# Reading a nanobody interface on an aminotransferase-fold enzyme

One tryptophan stands out at this site: a broad, nonpolar ring on a helical surface otherwise crowded with arginines and aspartates. A binder here must satisfy charge and greasy surface side by side. The target is an aminotransferase class I/II-fold pyridoxal phosphate-dependent enzyme from Alphaproteobacteria; the binder is a nanobody. The structures and outcomes below are all computed; none was measured at the bench.

Target sequence: VVAGVRAALRHLKADGAPRRALAARAASIKAGMQRLRLPVLPSPSHILPVMIGDAATARAVTDALMDEHGVYIQPVNFPTVPRGTERLRVTPTPLHSDDDEDHLLQALAAVWADNADWRRFSAAALRTVEPA

Starting nanobody: QVQLVETGGGLVQAGGSLRLSCAASGNISSIDIMGWYRQAPGKQRELVAAITSKGRTDYADSVQGRFTISRDNAKNAVYLQMNSLTPEDTAVYFCNAEILLRGRGPSFEDYWGQGTQVTVSS

A model of the two together, with the target as the first chain:
């Protein structure tokens, strides 16, 4: 058994390839969300926050994503964020495939198209967080 | 490829009612969201009401309780019942349709009508 060889392979992947793959995947998902006009917030990290703007709507969106599409996205509610700025936290990984990304974007698009409350609350919430 | 035609606008006295209609025609498989926007002179176009293919609705705060949006999916038509009208409702009202293109790399296409004038006199 060659434990040193497996450690060396993991080391080679950790030096840059997974970080570059993560950044590329995050950018690709963000571009897809922007193409769909989803209310994605700026983020300094690979995590992609998507504005909801209402706690009940965040629960409904999260439930629809899971129940109808098999996609779990972590919601973030008060007190972690201020009331009226509830959001989803989309967390890409470097192991996500193009098919995983497409599945995610299809799910988000379908729920966004069917949830008029999400569209309304997110627009209102974005006005409160934008600079004057 | 998709054309939206609004009808039902006109002049009405304050407190009165109007019903706007919009029908979509052309090469349409399905429309995901239909809605009404309005634009008063010197102002930006604003959402009035939207309705999804499953019937979920959303309204601007200024019209909540006075306006009712509905749709007929078989006819690709959307309607706006406007009650208790005030002069502040005076605007050109535009029909909007959004179609989700569900292929690889999904996106939305927007379609707009030419608009219909609603004028509410005091």
């Amino acid at each position: 058994v060659v434990a040193g060889v497996r450690a060396a392979l993991r080391h080679l992947k950790a030096d840059g390839a997974p970080r570059r793959a993560l950044a590329a995947r995050a950018a690709s998902i963000k571009a897809g969300m922007q193409r769909l006009r989803l209310p994605v917030l700026p983020s300094p990290s690979h995590i992609l926050p998507v504005m909801i703007g209402d706690a009940a709507t965040a629960r409904a969106v999260t439930d629809a994503l899971m129940d109808e599409h098999g996609v779990y996205i972590q919601p973030v509610n008060f007190p972690t964020v201020p009331r009226g700025t509830e959001r989803l936290r989309v967390t890409p990984t470097p192991l996500h495939s193009d098919d995983d990304e497409d599945h995610l974007l299809q799910a988000l698009a379908a729920v966004w198209a069917d949830n008029a409350d999400w569209r309304r609350f997110s627009a209102a919430a974005l006005r409160t967080v934008e600079p004057a | 490829q998709v054309q939206l035609v609004e009808t039902g606008g006109g002049l009405v006295q304050a407190g009165g009612s109007l019903r706007l209609s919009c029908a979509a025609s052309g090469n349409i498989s399905s429309i995901d969201i239909m809605g009404w926007y309005r634009q008063a002179p010197g102002k930006q176009r604003e959402l009035v009401a939207a309705i999804t293919s499953k019937g979920r609705t959303d309204y601007a705060d200024s019209v909540q309780g006075r306006f009712t949006i509905s749709r007929d999916n078989a006819k690709n038509a959307v309607y706006l019942q406007m009650n208790s009208l005030t002069p502040e409702d005076t605007a050109v009202y535009f029909c909007n349709a959004e179609i989700l293109l569900r292929g690889r790399g999904p996106s939305f296409e927007d379609y707009w009508g030419q608009g219909t004038q609603v004028t509410v006199s005091s």

Numbering is sequential along each chain. The tryptophan is target W112. In the starting model, binder F108 in CDR3 lies against it, along with target L36 and A113. Binder R104 pairs with target D99, E98 with R119, and D110 with R37. CDR2 sits over target D114, A116 and R120, while CDR1 meets A113. Each step tests substitutions on the parent sequence, meaning the best design so far.

**Step 1.** What happens when D58Y in CDR2 is joined to P106T in CDR3?

Result: the pair is computed to be strongly unfavorable, and the starting design remains the parent sequence. D58 had a salt bridge with target R120 but also sat near the like-charged D117. P106 packed against L36, L105 and Q106. The variant is not placed with confidence, so its new contacts are unknown. Tyrosine has no charge to keep the salt bridge, a possible part of the loss, though P106T may matter as much.

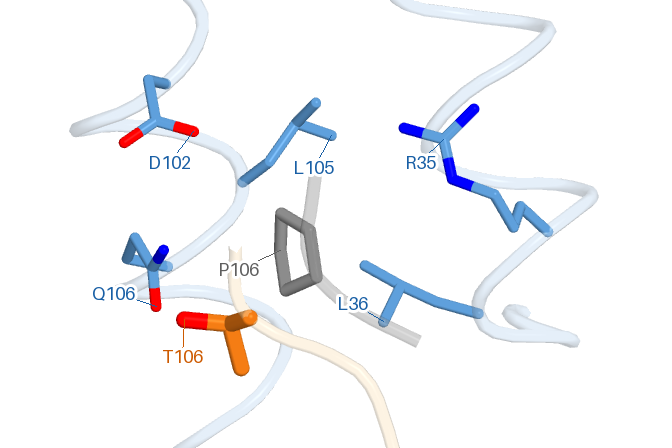
The P106T substitution laid onto the earlier design's pose, near target L36, L105 and Q106, with the old side chain gray, the new one orange and the target blue. Throughout, dashed lines are the polar contacts of just the one model drawn; the text counts only contacts that most of the models share.

**Step 2.** How does CDR2 respond to T52V + K54H?

Result: strongly unfavorable, by computation; the parent sequence is unchanged. T52 hydrogen-bonds to target D114 and packs on it, and K54 packs on the same aspartate. No reliable placement emerges for the variant. Valine cannot form a side-chain hydrogen bond, which probably hurts beside an acidic residue, but the two substitutions are not separated.

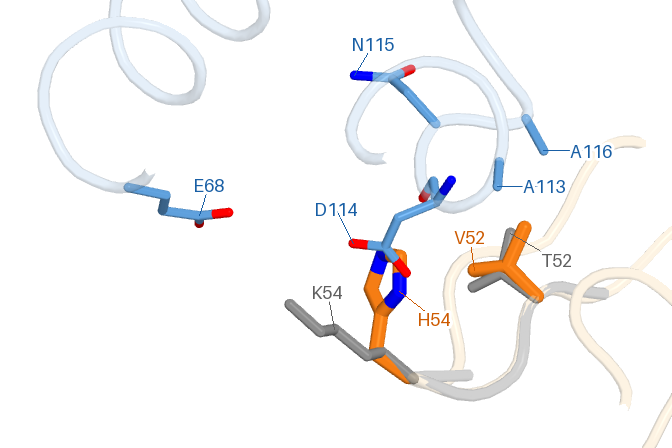
T52V and K54H laid onto the earlier design's pose, with target A113, D114 and A116 among the residues drawn.

**Step 3.** Can the parent sequence take T57E in CDR2 together with R104V in CDR3?

Result: this combination is computed to be highly unfavorable and is not carried forward. T57 only grazes target A116 and D117. R104 does far more: a salt bridge with D99, a side-chain hydrogen bond to the backbone of D98, and packing on D102. The variant's pose is uncertain. Valine has no positive charge to offer this acidic patch, a likely reason for some of the loss, while T57E adds a negative charge near D117.

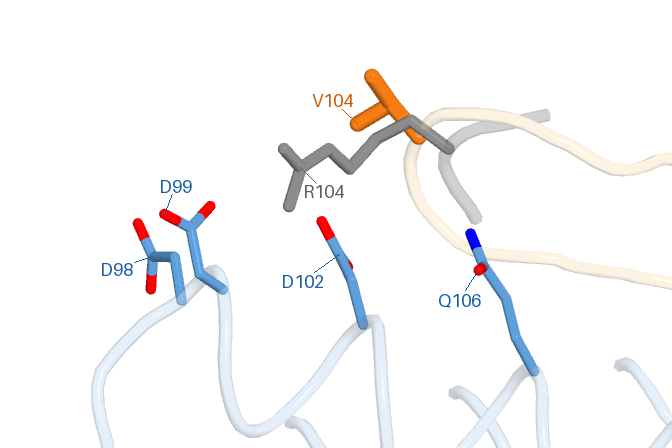
R104V beside target D98, D99, D102 and Q106.

**Step 4.** What if two CDR3 side chains become acidic, as R104E + F108D?

Result: the computed outcome is very unfavorable, so the parent sequence stays as it was. R104 serves the target's aspartates, while F108 covers L36, W112 and A113. Again the model settles on no trustworthy arrangement. Glutamate would bring negative charge to a negative patch, and aspartate would put charge against a nonpolar one. Both plausibly contribute, in unknown shares.

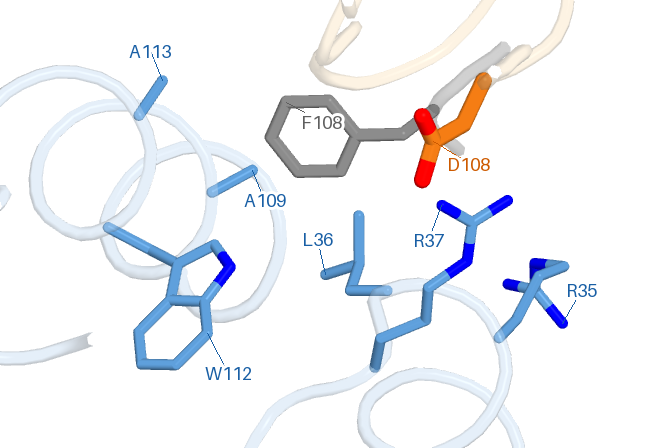
F108D laid onto the earlier design's pose, with target L36, R37, W112 and A113 among the residues drawn.

**Step 5.** What do the neighboring CDR2 substitutions T57L + D58W do?

Result: they are computed to be strongly favorable, and both enter the parent sequence. L57 still makes only slight contact with target A116. W58 gives up the salt bridge with R120 and the awkward nearness to D117, but packs on A116, R119 and R120. A large aromatic surface can lie well against arginines and alanine, which may explain much of the gain. The pair was tested together, so L57's share is unknown.

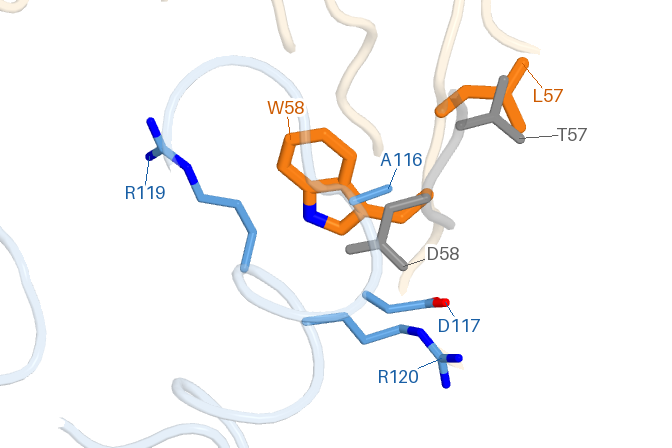
T57L and D58W beside target A116, D117, R119 and R120.

**Step 6.** In CDR1, how does the new parent sequence tolerate D32I + I33V?

Result: poorly; the pair is computed to be strongly unfavorable and is set aside. D32 had only grazed target A113, and I32 now packs on it. V33 keeps the A113 contact that I33 made. Elsewhere, W58 loses its packing on R120. That loss may contribute, but the local contacts do not explain so large a drop.

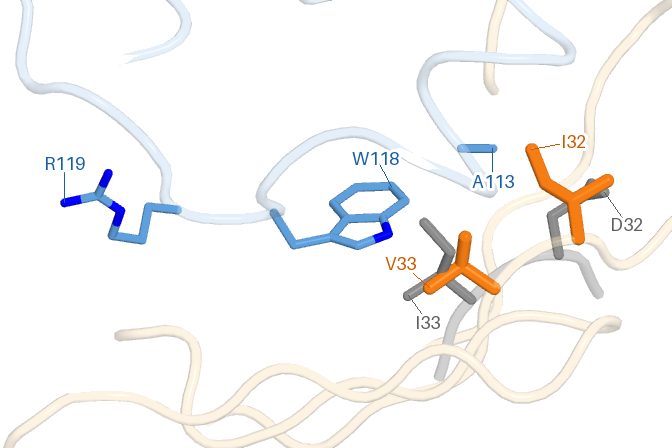
D32I and I33V near target A113, W118 and R119.

**Step 7.** Does a different CDR1 pair, D32N + I33L, fare differently?

Result: it is computed to be unfavorable, though less severely than the previous pair, and the parent sequence stands. N32 packs on target A113, where D32 had only skimmed it, while L33 loses most of I33's contact with that alanine. F108 gains packing on A109. With contacts both won and lost, the model gives no clear cause.

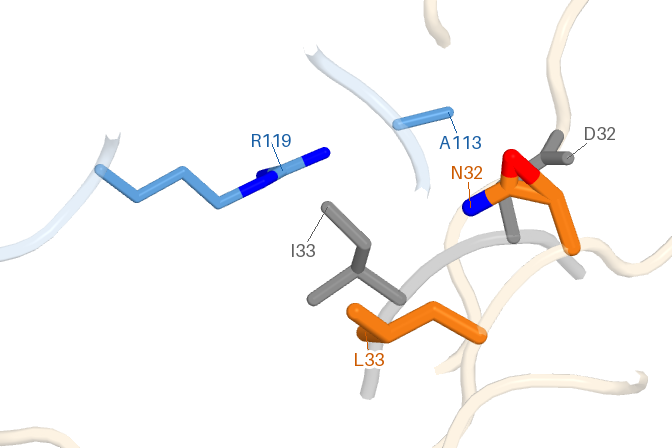
D32N and I33L near target A113 and R119.

**Step 8.** What follows from R56K in CDR2 combined with S107T in CDR3?

Result: the computed change is favorable, and both substitutions join the parent sequence. R56 had packed on target D114 and formed a salt bridge with it; K56 keeps the salt bridge, as its positive charge allows, but not the packing. S107 had little contact with R35 and L36, whereas T107's side chain hydrogen-bonds to the backbone of R35. That new bond may help, though the pair leaves the credit shared.

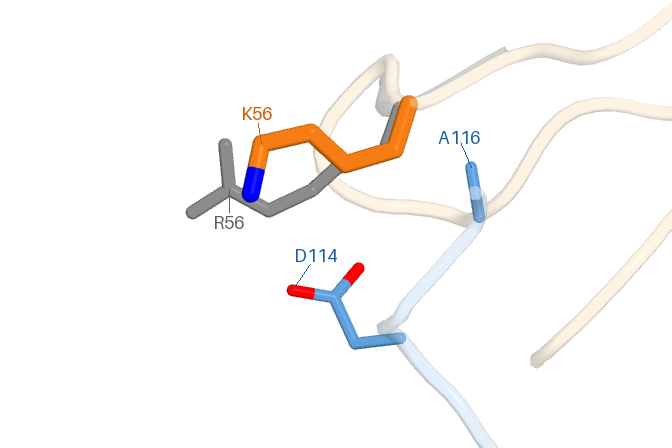
R56K beside target D114 and A116.

**Step 9.** With L57 now in place, what do L57F and R104I do together?

Result: strongly unfavorable, as computed, and neither is kept. L57 makes only light contact with target A116. R104 holds a salt bridge with D99 and packs on D102. No dependable pose is found for the variant. Isoleucine, like valine earlier, cannot replace arginine's charge, which probably matters; the effect of F57 cannot be read separately.

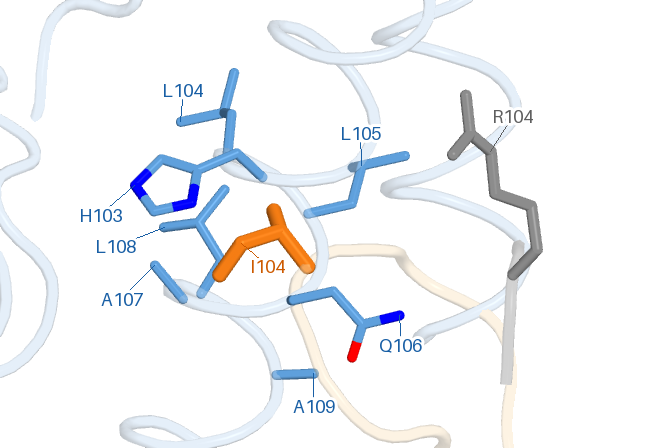
R104I laid onto the earlier design's pose, with target L105, Q106 and A109 among the residues drawn.

**Step 10.** How does CDR2 behave with T52P + L57G?

Result: the pair is computed to be unfavorable, and the parent sequence is retained. P52 still packs on target D114 but loses T52's hydrogen bond, since proline's side chain has no group to make one. G57 touches A116 as lightly as L57 did. Nearby, K54's packing on D114, K56's salt bridge with D114 and W58's packing on R120 all disappear. A new salt bridge between binder D61 and target R127 does not make up for this in the prediction.

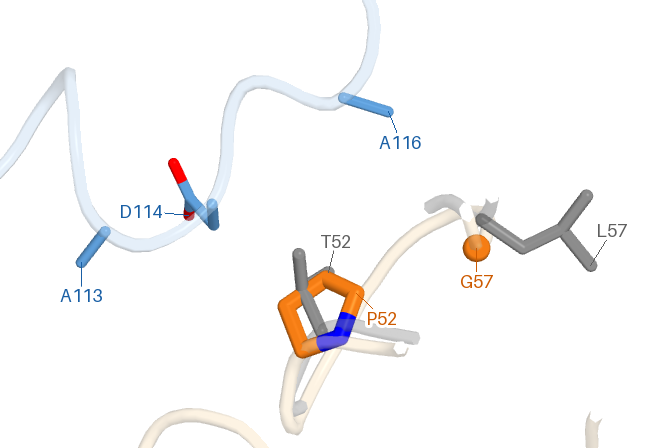
T52P and L57G near target A113, D114 and A116.

**Step 11.** What is the effect of D32Y in CDR1 with T52A in CDR2?

Result: a strongly unfavorable computed outcome, leaving the parent sequence intact. D32 barely meets target A113, but T52 both hydrogen-bonds to D114 and packs on it. The variant has no confidently modelled position. Alanine cannot supply the hydrogen bond, a reasonable partial explanation; what Y32 adds or costs remains open.

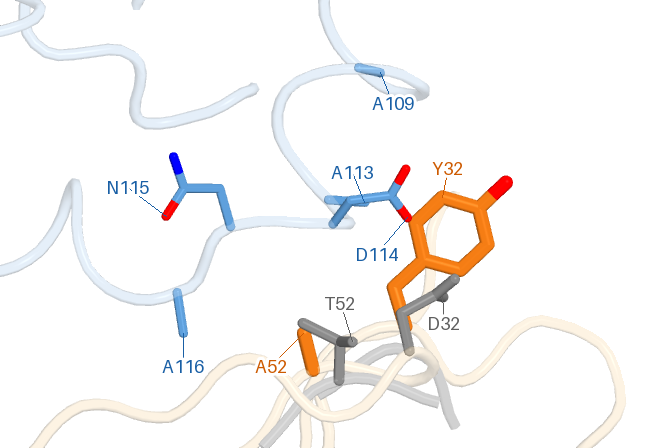
D32Y and T52A, with target A113, D114 and A116 among the residues drawn.

**Step 12.** Can D32L in CDR1 and P106M in CDR3 be accommodated?

Result: the computation finds them strongly unfavorable together, and they are dropped. D32 contributes little direct contact, while P106 packs on target L36, L105 and Q106. The placement of the variant is too uncertain to interpret. Methionine is nonpolar like proline but far more flexible, which may be a cost here; the contacts alone do not settle it.

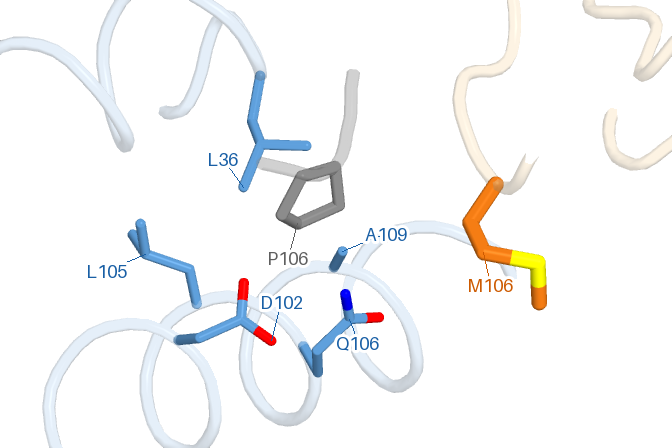
P106M laid onto the earlier design's pose, near target L36, L105, Q106 and A109.

**Step 13.** Within CDR3, what do L100V + T107F do?

Result: they are computed to be very unfavorable, so L100 and T107 stay in the parent sequence. L100 packs on target A109, and T107 hydrogen-bonds to the backbone of R35. The variant lacks a well-defined predicted pose. Phenylalanine cannot make T107's side-chain hydrogen bond, and valine is smaller than leucine. Either could contribute.

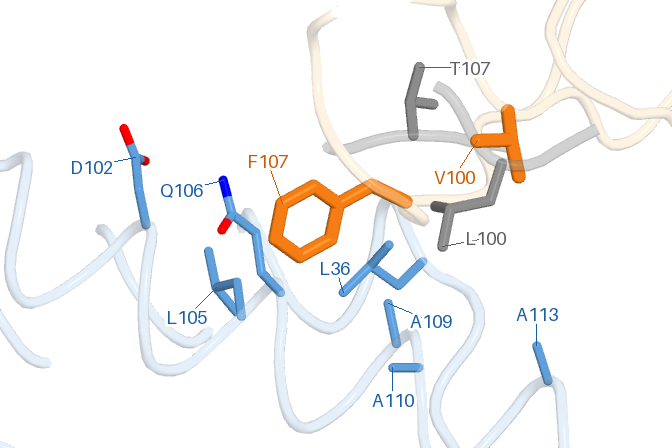
L100V and T107F, with target L36, Q106 and A109 among the residues drawn.

**Step 14.** What happens when CDR3 takes F108L + D110Q?

Result: the pair is computed to be favorable and becomes part of the parent sequence. F108 had covered target L36, W112 and A113. L108 keeps L36, leaves the other two, packs on R37, and makes backbone hydrogen bonds with R35 and R37. Q110 replaces D110's salt bridge with packing on R37, and T107's hydrogen bond to R35 is lost. The added backbone bonds may outweigh these losses, but the substitutions were not tested apart.

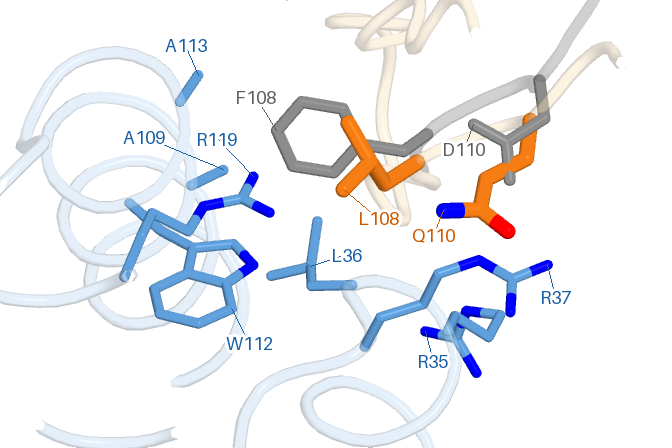
F108L and D110Q, with target L36, R37, W112 and A113 among the residues drawn.

**Step 15.** How does the parent sequence respond to the conservative-looking T52S + R104K?

Result: strongly unfavorable in the computation; the parent sequence is kept. S52 only grazes target A113 and D114, without T52's hydrogen bond. K104 still packs on D102 but loses the salt bridge with D99 and the bond to the backbone of D98. K56's salt bridge and G105's backbone hydrogen bond also go, while D61 gains a salt bridge with R120. Positive charge alone seems insufficient at position 104.

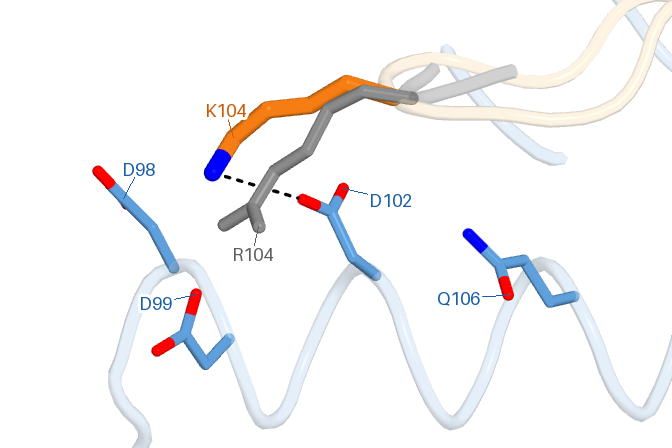
R104K beside target D98, D99, D102 and Q106.

The overall best is therefore the parent sequence formed at Step 14. It carries R56K, T57L, D58W, S107T, F108L and D110Q, and is predicted to be far better than the start.

Final nanobody: QVQLVETGGGLVQAGGSLRLSCAASGNISSIDIMGWYRQAPGKQRELVAAITSKGKLWYADSVQGRFTISRDNAKNAVYLQMNSLTPEDTAVYFCNAEILLRGRGPTLEQYWGQGTQVTVSS

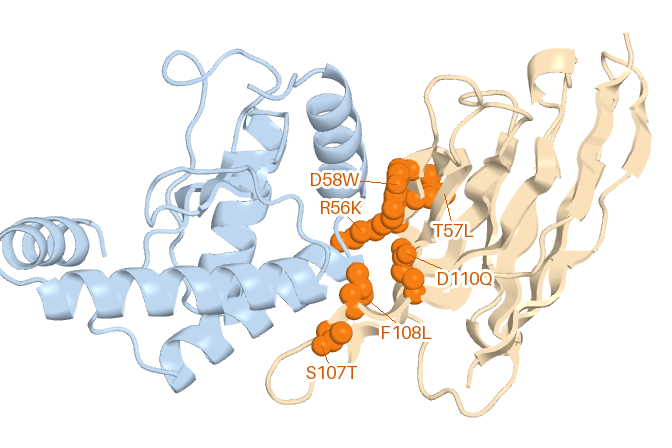
The whole final complex, with the target pale blue, the binder pale orange and the side chains that differ from the start shown as orange spheres.

What does this target want from a binder? The predictions favor arginine at 104, facing target D98, D99 and D102: valine, glutamate, isoleucine and lysine all accompanied large losses, though always with a partner substitution. They favor threonine at 52, where it can both bond to and pack on D114, and a positive charge at 56 for the same aspartate. At 58, tryptophan suits the A116, R119 and R120 surface; tyrosine did not succeed, but was tried only alongside P106T.

In CDR3, proline at 106 and leucine at 100 are best kept, and 108 calls for a nonpolar side chain near L36: leucine worked in its pair, while aspartate appeared in a failing one. Position 32 touches little, yet all four replacements came in losing pairs, so aspartate is the cautious choice, as is isoleucine at 33. Above all, the predictions advise against placing acidic side chains by the target's aspartates, or giving up the contacts of R104 and T52.